# Side-chain edits in a minibinder against electron transfer flavoprotein subunit beta

The target was the beta subunit of a bacterial electron transfer flavoprotein.

Target sequence: MPMCRGLSHLQPIHNLFTSKRRLTPMKVMVCLKQVPHQDARLDVRADGSWIQEDNIKFEINSYDTYALEEALRIKDAGGADVEVVVVTIGPDRATQALRTALGMGADRAVHVNDDATEGSDALGIAKLLAAVAADESPDVIFCGFMAEDGNFAAVPQMLAELVDMPSATGALSVTQNGAMRVERELEGGAIEVVDLPRPCLVTVQSGANQVRYASLKGIMQAKKKPVDTKTAADLGVADQVGAAHAKVTVNKVYVPPKSDTAEIIEGGTDEIVGQLIGKIRELGLL

Starting binder sequence: MRKPYIVKQVFESPSGKRVKVESDVILEEREDGLFFQMSVYYYDENGKLLDAYMVKAEFGLLKREGSSEEEIREYLREVMETVEEFAEELLE

Modelled complex:
Amino acid sequence: MPMCRGLSHLQPIHNLFTSKRRLTPMKVMVCLKQVPHQDARLDVRADGSWIQEDNIKFEINSYDTYALEEALRIKDAGGADVEVVVVTIGPDRATQALRTALGMGADRAVHVNDDATEGSDALGIAKLLAAVAADESPDVIFCGFMAEDGNFAAVPQMLAELVDMPSATGALSVTQNGAMRVERELEGGAIEVVDLPRPCLVTVQSGANQVRYASLKGIMQAKKKPVDTKTAADLGVADQVGAAHAKVTVNKVYVPPKSDTAEIIEGGTDEIVGQLIGKIRELGLL
Amino acid sequence: MRKPYIVKQVFESPSGKRVKVESDVILEEREDGLFFQMSVYYYDENGKLLDAYMVKAEFGLLKREGSSEEEIREYLREVMETVEEFAEELLE
Repeated sequence: MPMCRGLSHLQPIHNLFTSKRRLTPMKVMVCLKQVPHQDARLDVRADGSWIQEDNIKFEINSYDTYALEEALRIKDAGGADVEVVVVTIGPDRATQALRTALGMGADRAVHVNDDATEGSDALGIAKLLAAVAADESPDVIFCGFMAEDGNFAAVPQMLAELVDMPSATGALSVTQNGAMRVERELEGGAIEVVDLPRPCLVTVQSGANQVRYASLKGIMQAKKKPVDTKTAADLGVADQVGAAHAKVTVNKVYVPPKSDTAEIIEGGTDEIVGQLIGKIRELGLL
Repeated sequence: MRKPYIVKQVFESPSGKRVKVESDVILEEREDGLFFQMSVYYYDENGKLLDAYMVKAEFGLLKREGSSEEEIREYLREVMETVEEFAEELLE
């Protein structure tokens, strides 16, 4: 048997100073979906086909914020060796989710903003995300565990298949030390621990962490962070996405009754602050 | 129960260019005190969305070693100043 072993030849060496370093940062991709703001004033399109989105404000899907926080924790630990890229699909309204995520600490964003993607089903969305992942070559893809808008947990599983990545769902804890170690809660309360090779996809459970808030300074700094806007054509999937290619069709949309209309506050900065303080006081919180 | 408020502002440059700002504010009691969320949306005169973001803050229960009214007021002032700075950059 070979012996060549000079243990010193095996110095841990394995080129200790170079073999553990990457020429590029570890890339973490986070998929963000927007949902209607919880108190948004919803209207139905005249034909009843969908909600009239022109008058609705959107925010990051709460499930996806836990996925984003896990990515940002990896960045905190890895510093310059980790790049966090957030990806979202949507028209101009998706800007809020991207800018907020950049303000929380993400490094850059990819914004798939193309009318051709409107009305895509879960598979169409997964194909768009897979095309972005092909361009980005991430080491890890994080997604939220569920989506509030009915585009179900199916998207992350479809994405994992399309990009040929091993995956783990419902992560309660993710630690990175070579492999991705994921702890997930099973039915009945047991905890399963899985080590995933990279590249991999992980869905993060609601409540897995305490999501940070974007600081005001972070929001201002986010204006300078790159946002790469893509079309379905740029991604090579224009003939596979959008309502024309959806296998699932929405038959009816209706608006549940709302309890109250919003109260309007106007004025200069000092007047608005005073009114907000007054409202806080009326609620008994001062 | 959430109490939605809409803050409306208009900023104008010396040349008459305008940015309209509409912010959805949530003020809510939570176990740890006051929860504040503000989703800020910037529009041009034609209603086209120019930019948007969301900020959140939690302030401890004032009756239990939480934030003072002065701390909350200063934070809200900083938020509104950030809104103005953002709008001014869009007017450039």

All structures and binding effects described here were inferred by computation rather than measured.

## 1. A52N/E78D

Following A52N/E78D, predicted affinity decreased relative to the parent, here the starting design. Binder Ala52, in the fourth strand, had rested against target Gln96. Asparagine kept that contact and added hydrogen bonds to the backbone of target Arg93 and Gln96, while helix position 78 only grazed target Leu216 with either acid. Elsewhere, binder Tyr41 lost contact with Gln96, and binder Arg2 lost its hydrogen bond to target Gln38. The new bonds may not have repaid these losses, and the parent was retained.

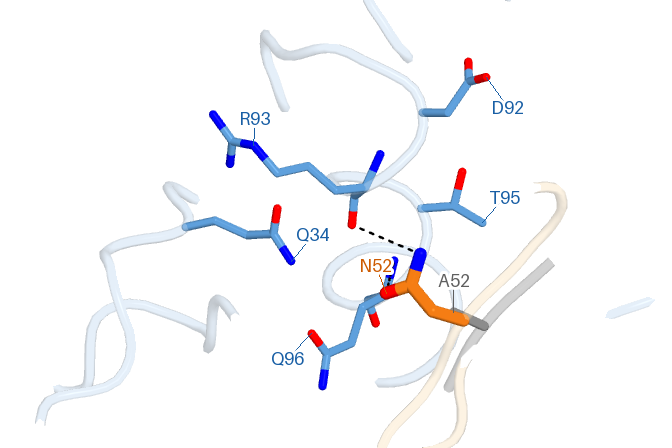
A52N beside target Asp92, Arg93 and Gln96, with the old side chain in gray, the new one in orange and target residues in blue. Dashes in these pictures mark polar contacts in a single prediction; the discussion ignores those that don't recur across predictions.

## 2. I26S/L49N

With I26S/L49N, the modelled complex showed impaired binding. Ile26, in the binder's second strand, had touched target His37, and the loop residue Leu49 had lain against target Asp92. Serine made no lasting contact, and asparagine merely brushed Asp92 and Arg93. Replacing hydrophobic side chains with small polar ones probably reduced the buried surface. Neither edit was kept.

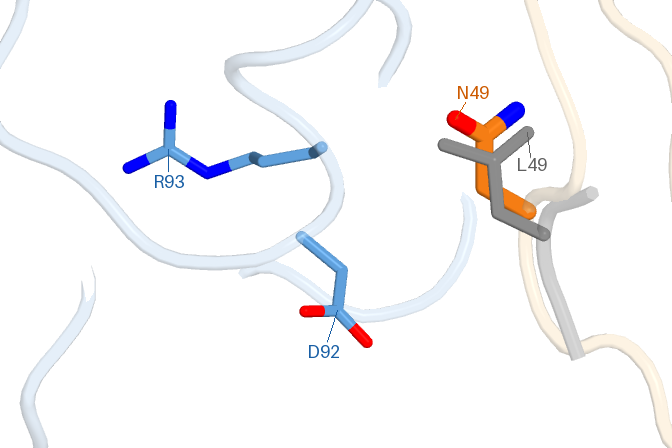
L49N near target Asp92 and Arg93.

## 3. M1G/Y53N

Predicted binding suffered severely with M1G/Y53N, which was discarded. The complex could not be modelled reliably, so the new contacts were unknown. The binder's terminal Met1 had made no persistent contact, whereas Tyr53, in the fourth strand, had bridged target Arg99 and Ile219. Loss of a ring suited to both an arginine and an aliphatic neighbour was the likelier cause, although it was not tested alone.

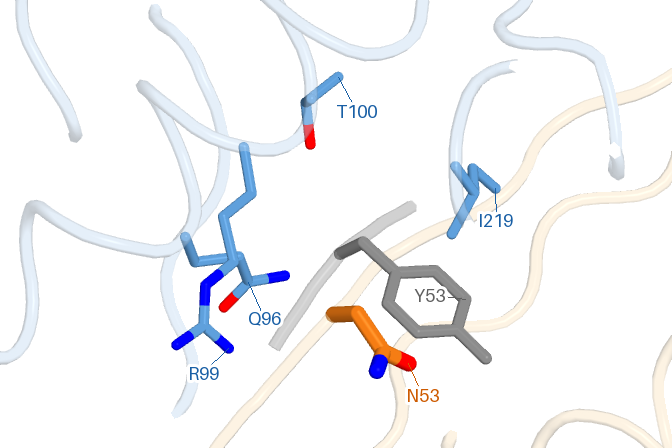
Y53N with target Gln96, Arg99, Thr100 and Ile219.

## 4. L62I/V79Y

The L62I/V79Y variant was predicted to lose much of its affinity and was dropped. In the parent, the binder's loop residue Leu62 met target Leu286, and its helix residue Val79 met target Leu216. No dependable arrangement emerged for the variant. Tyrosine may have been too bulky for the valine site, but altered branching at position 62 could also have contributed.

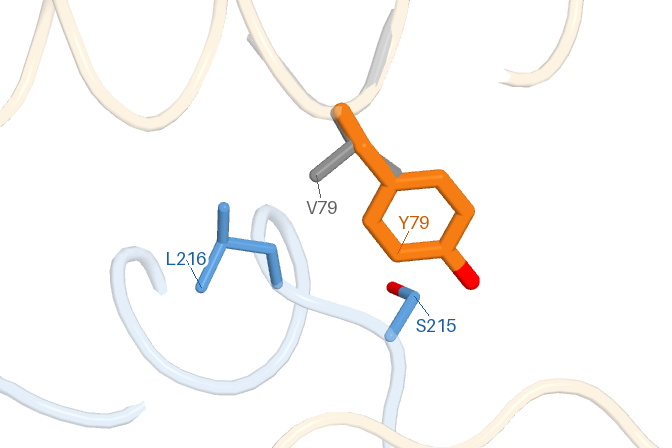
V79Y next to target Ser215 and Leu216.

## 5. M80F

After M80F, computed affinity fell below that of the parent. From the binder's helix, Met80 had contacted target Thr269, Ile272 and Val273; phenylalanine exchanged Val273 for Leu276. Some contacts appeared elsewhere, but the backbone hydrogen bond between binder Pro4 and target Glu263 disappeared. A rigid ring here may have shifted the binder enough to fray its strand pairing with the target. The edit was not adopted.

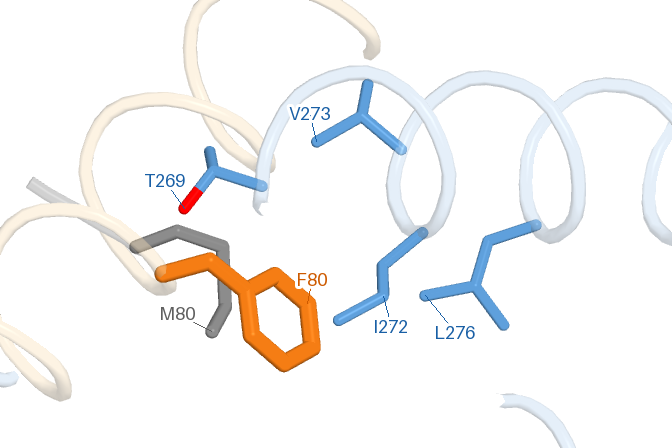
M80F among target Thr269, Ile272, Val273 and Leu276.

## 6. K8R/M80Q

Following K8R/M80Q, the complex showed improved predicted binding, and this variant became the parent. In the binder's first strand, Arg8 preserved the lysine's contact with target Ile264 and its backbone pairing with Ile265. In the helix, Gln80 kept Thr269 and Ile272 but released Val273. Glutamine is flexible like methionine, and its amide might suit the polar Thr269. With no contact gained, however, the improvement remained unexplained and could not be assigned to either edit.

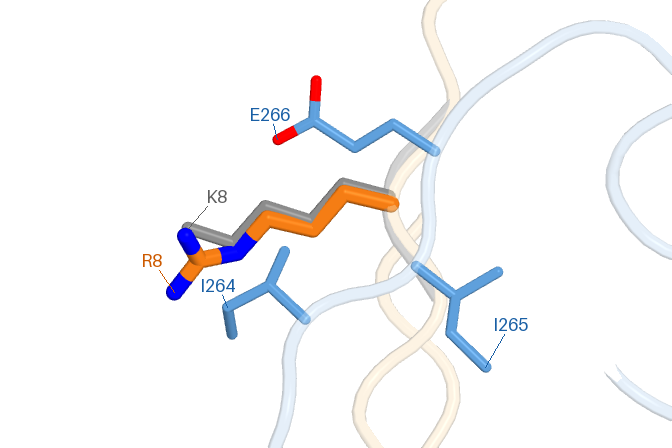
K8R alongside target Ile264, Ile265 and Glu266.

## 7. Q80M/F86I

Computed binding deteriorated sharply with Q80M/F86I, so the parent stood. These helix edits restored the methionine facing target Thr269 and Ile272 and removed the ring that had spanned target Ile219, Met220 and Lys223. The binder could no longer be placed with confidence. Because Met80 had supported a defined interface in the starting design, suspicion fell mainly on isoleucine, which has less reach than phenylalanine.

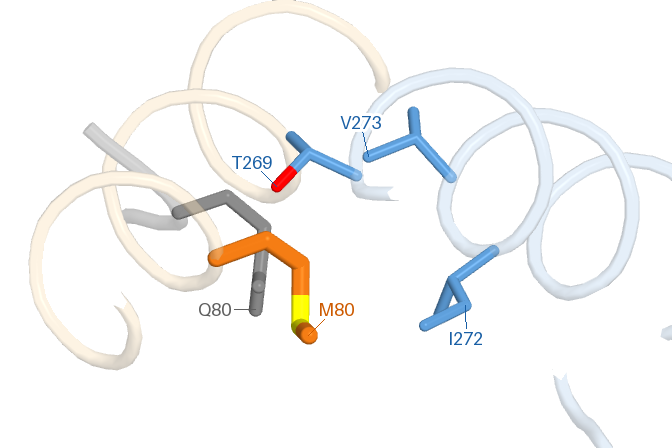
Q80M facing target Thr269, Ile272 and Val273.

## 8. E69S/L76K

The E69S/L76K variant was expected to lose affinity and was set aside. On the binder's helix, Glu69 had formed a salt bridge with target Arg281 and touched Ile277 and Leu286, while Leu76 had nestled against Val273, Leu276 and Ile277. Neither replacement held a stable contact, and binder Val7, Arg8 and Leu34 also lost packing. Serine was probably too short to reach the target, and charged lysine poorly matched to the hydrophobic patch.

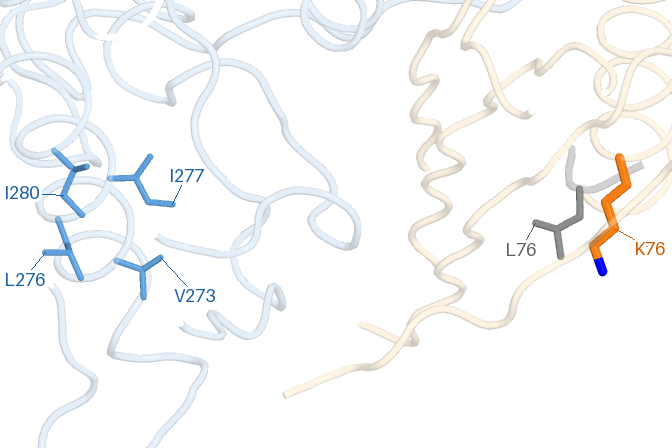
L76K opposite target Val273, Leu276, Ile277 and Ile280.

## 9. E22V

With E22V, predicted affinity increased over that of the parent. Glu22, in the binder's second strand, had formed a salt bridge with target Lys57; valine instead lay against target Trp50. Binder Arg8 also gained contact with target Leu42 and a salt bridge to Glu266. Valine favors strands and suits an aromatic neighbour, which may have outweighed the lost ion pair. The edit was carried forward.

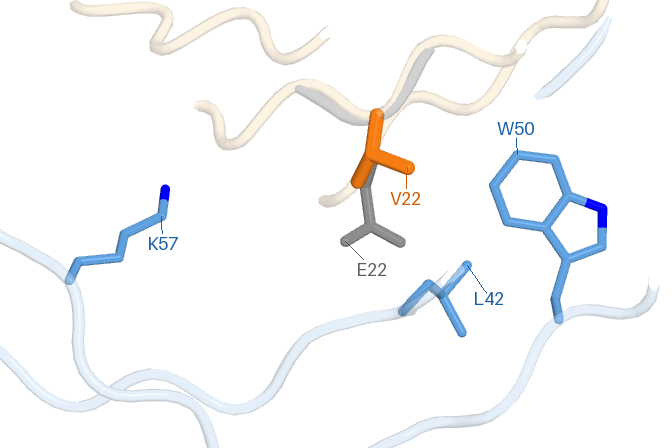
E22V with target Leu42, Trp50 and Lys57.

## 10. A52L/M54F

Following A52L/M54F, the modelled complex showed greatly impaired binding, and both edits were rejected. These fourth-strand binder positions had each touched target Gln96, and Met54 had made a backbone hydrogen bond to target Thr100. The larger side chains both reached target Lys57, but the Thr100 bond was lost, as was the salt bridge from binder Asp24 to Lys57. The added bulk may have displaced the sheet, consistent with the earlier setback when a variant enlarged Ala52.

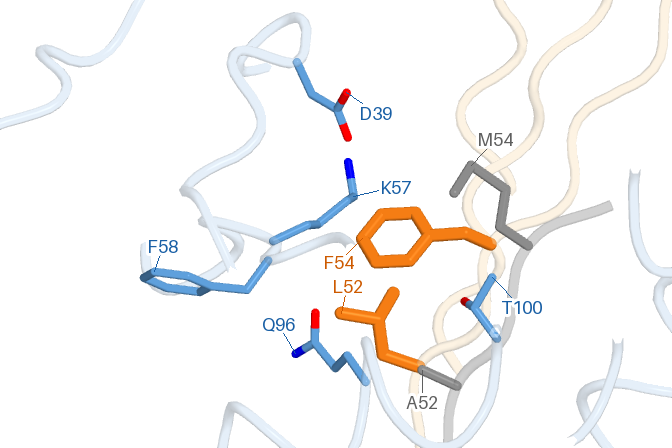
A52L/M54F near target Lys57, Phe58, Gln96 and Thr100.

## 11. D44Q

Predicted binding suffered heavily with D44Q, and the parent was kept. Asp44, in a binder loop, had only skimmed target Val44, and glutamine made no consistent contact. Binder Ile6 and Arg8 lost contact with target Ala262 and Leu42, respectively. The local change hardly accounted for so large an effect. Aspartate often stabilizes turns by bonding to nearby backbone, so its role may have been structural.

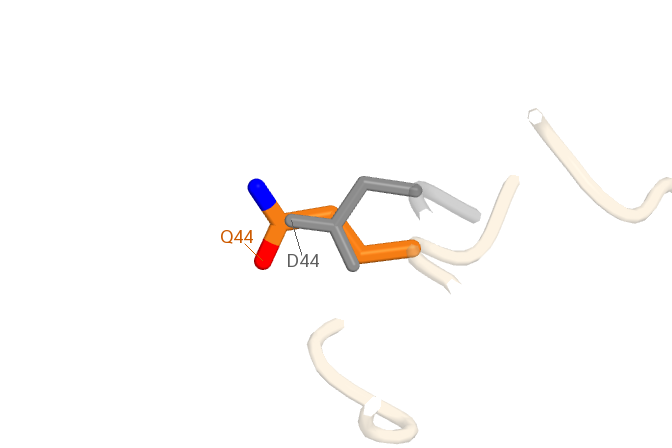
D44Q, with no target residue near enough to be drawn.

## 12. M54R/E78P

The M54R/E78P variant was predicted to lose affinity drastically and was abandoned. It yielded no trustworthy model of the complex. Arginine introduced a charge where binder Met54 had met target Gln96 and Thr100. Binder Glu78 had scarcely reached target Leu216, but proline within a helix removes a backbone hydrogen bond and can cause a kink. Either edit could have been responsible.

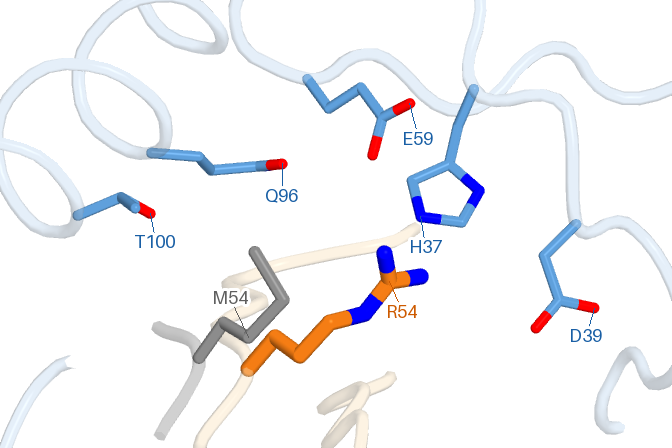
M54R with target His37, Asp39, Glu59, Gln96 and Thr100.

## 13. D24E/E89W

After D24E/E89W, predicted affinity stayed near that of the parent, which remained in place. In the binder's second strand, Glu24 kept the salt bridge to target Lys57 and escaped the like charge of Asp39, but lost the bridge to Arg41. On the helix, Trp89 contacted target Lys223 as glutamate had. Gains and losses may have cancelled, and the large ring found no additional partner.

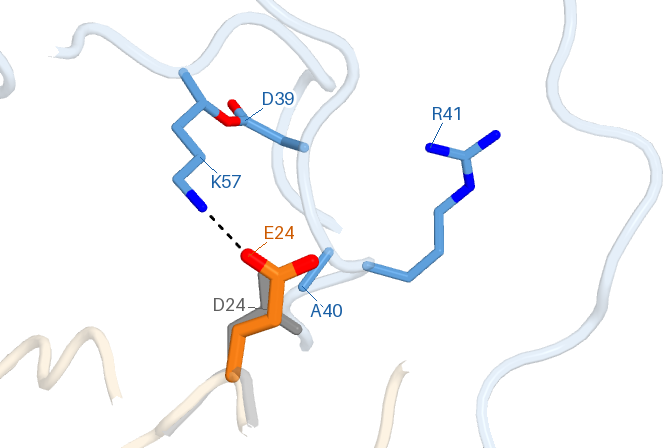
D24E among target Asp39, Arg41 and Lys57.

## 14. L49F/A57R

Following L49F/A57R, the complex showed improved computed binding, and both edits were kept. In the binder's loop, Leu49 had contacted target Asp92 and Arg93; phenylalanine lay against Asp92 and Thr95. Position 57, in the fourth strand, remained at the fringe of target Tyr213 as either alanine or arginine. A broader nonpolar surface at position 49 was a plausible explanation, in keeping with the weaker Asn49 variant, but neither edit was tested separately.

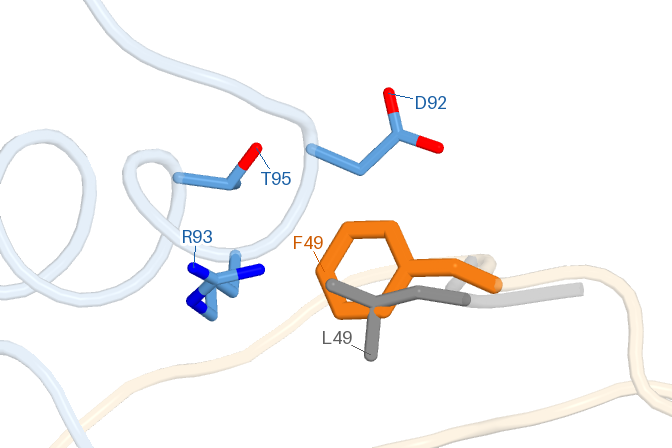
L49F beside target Asp92, Arg93 and Thr95.

## What the predictions favor

The best design carried K8R, E22V, L49F, A57R and M80Q. It was predicted to bind far better than the starting design, with a confidently modelled interface.

Final binder sequence: MRKPYIVRQVFESPSGKRVKVVSDVILEEREDGLFFQMSVYYYDENGKFLDAYMVKREFGLLKREGSSEEEIREYLREVQETVEEFAEELLE

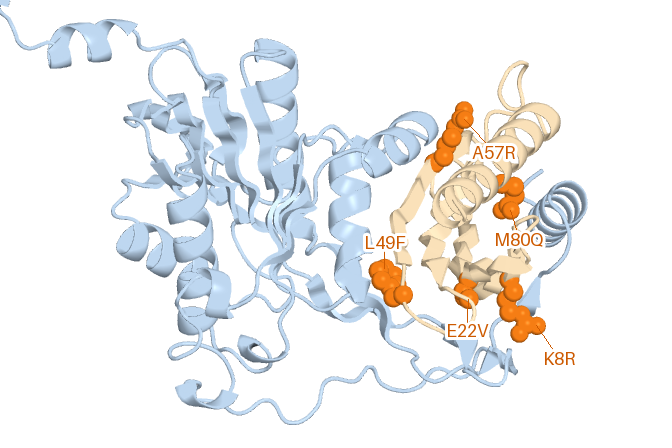
The final complex, with the target in pale blue, the binder in pale orange and the side chains that differ from the start as orange spheres.

The predictions favored a binder whose first strand paired with target Glu263 and Ile265, with Arg8 reaching Glu266. Against the adjoining target helix, they favored aliphatic side chains at binder positions 27, 34, 72 and 76, an acid at 69 for Arg281, and flexible glutamine at 80.

Around target Leu216 to Lys223, the preferred designs kept compact Val79 and aromatic Tyr53 and Phe86. Along target Asp92 to Thr100, they combined Phe49, an acid at 51 for Arg99, small Ala52 and flexible, uncharged Met54. At binder position 22, valine was preferred to glutamate, although its contact with target Trp50 did not persist in the final model.

Changes to avoid included charge against the hydrophobic target helix, loss of the binder's aromatic anchors, extra bulk at 52, 54 or 79, and proline within the helix, though these lessons came from paired edits. Single edits argued against phenylalanine at 80 and against replacing Asp44 with glutamine, despite that residue's marginal contact with the target.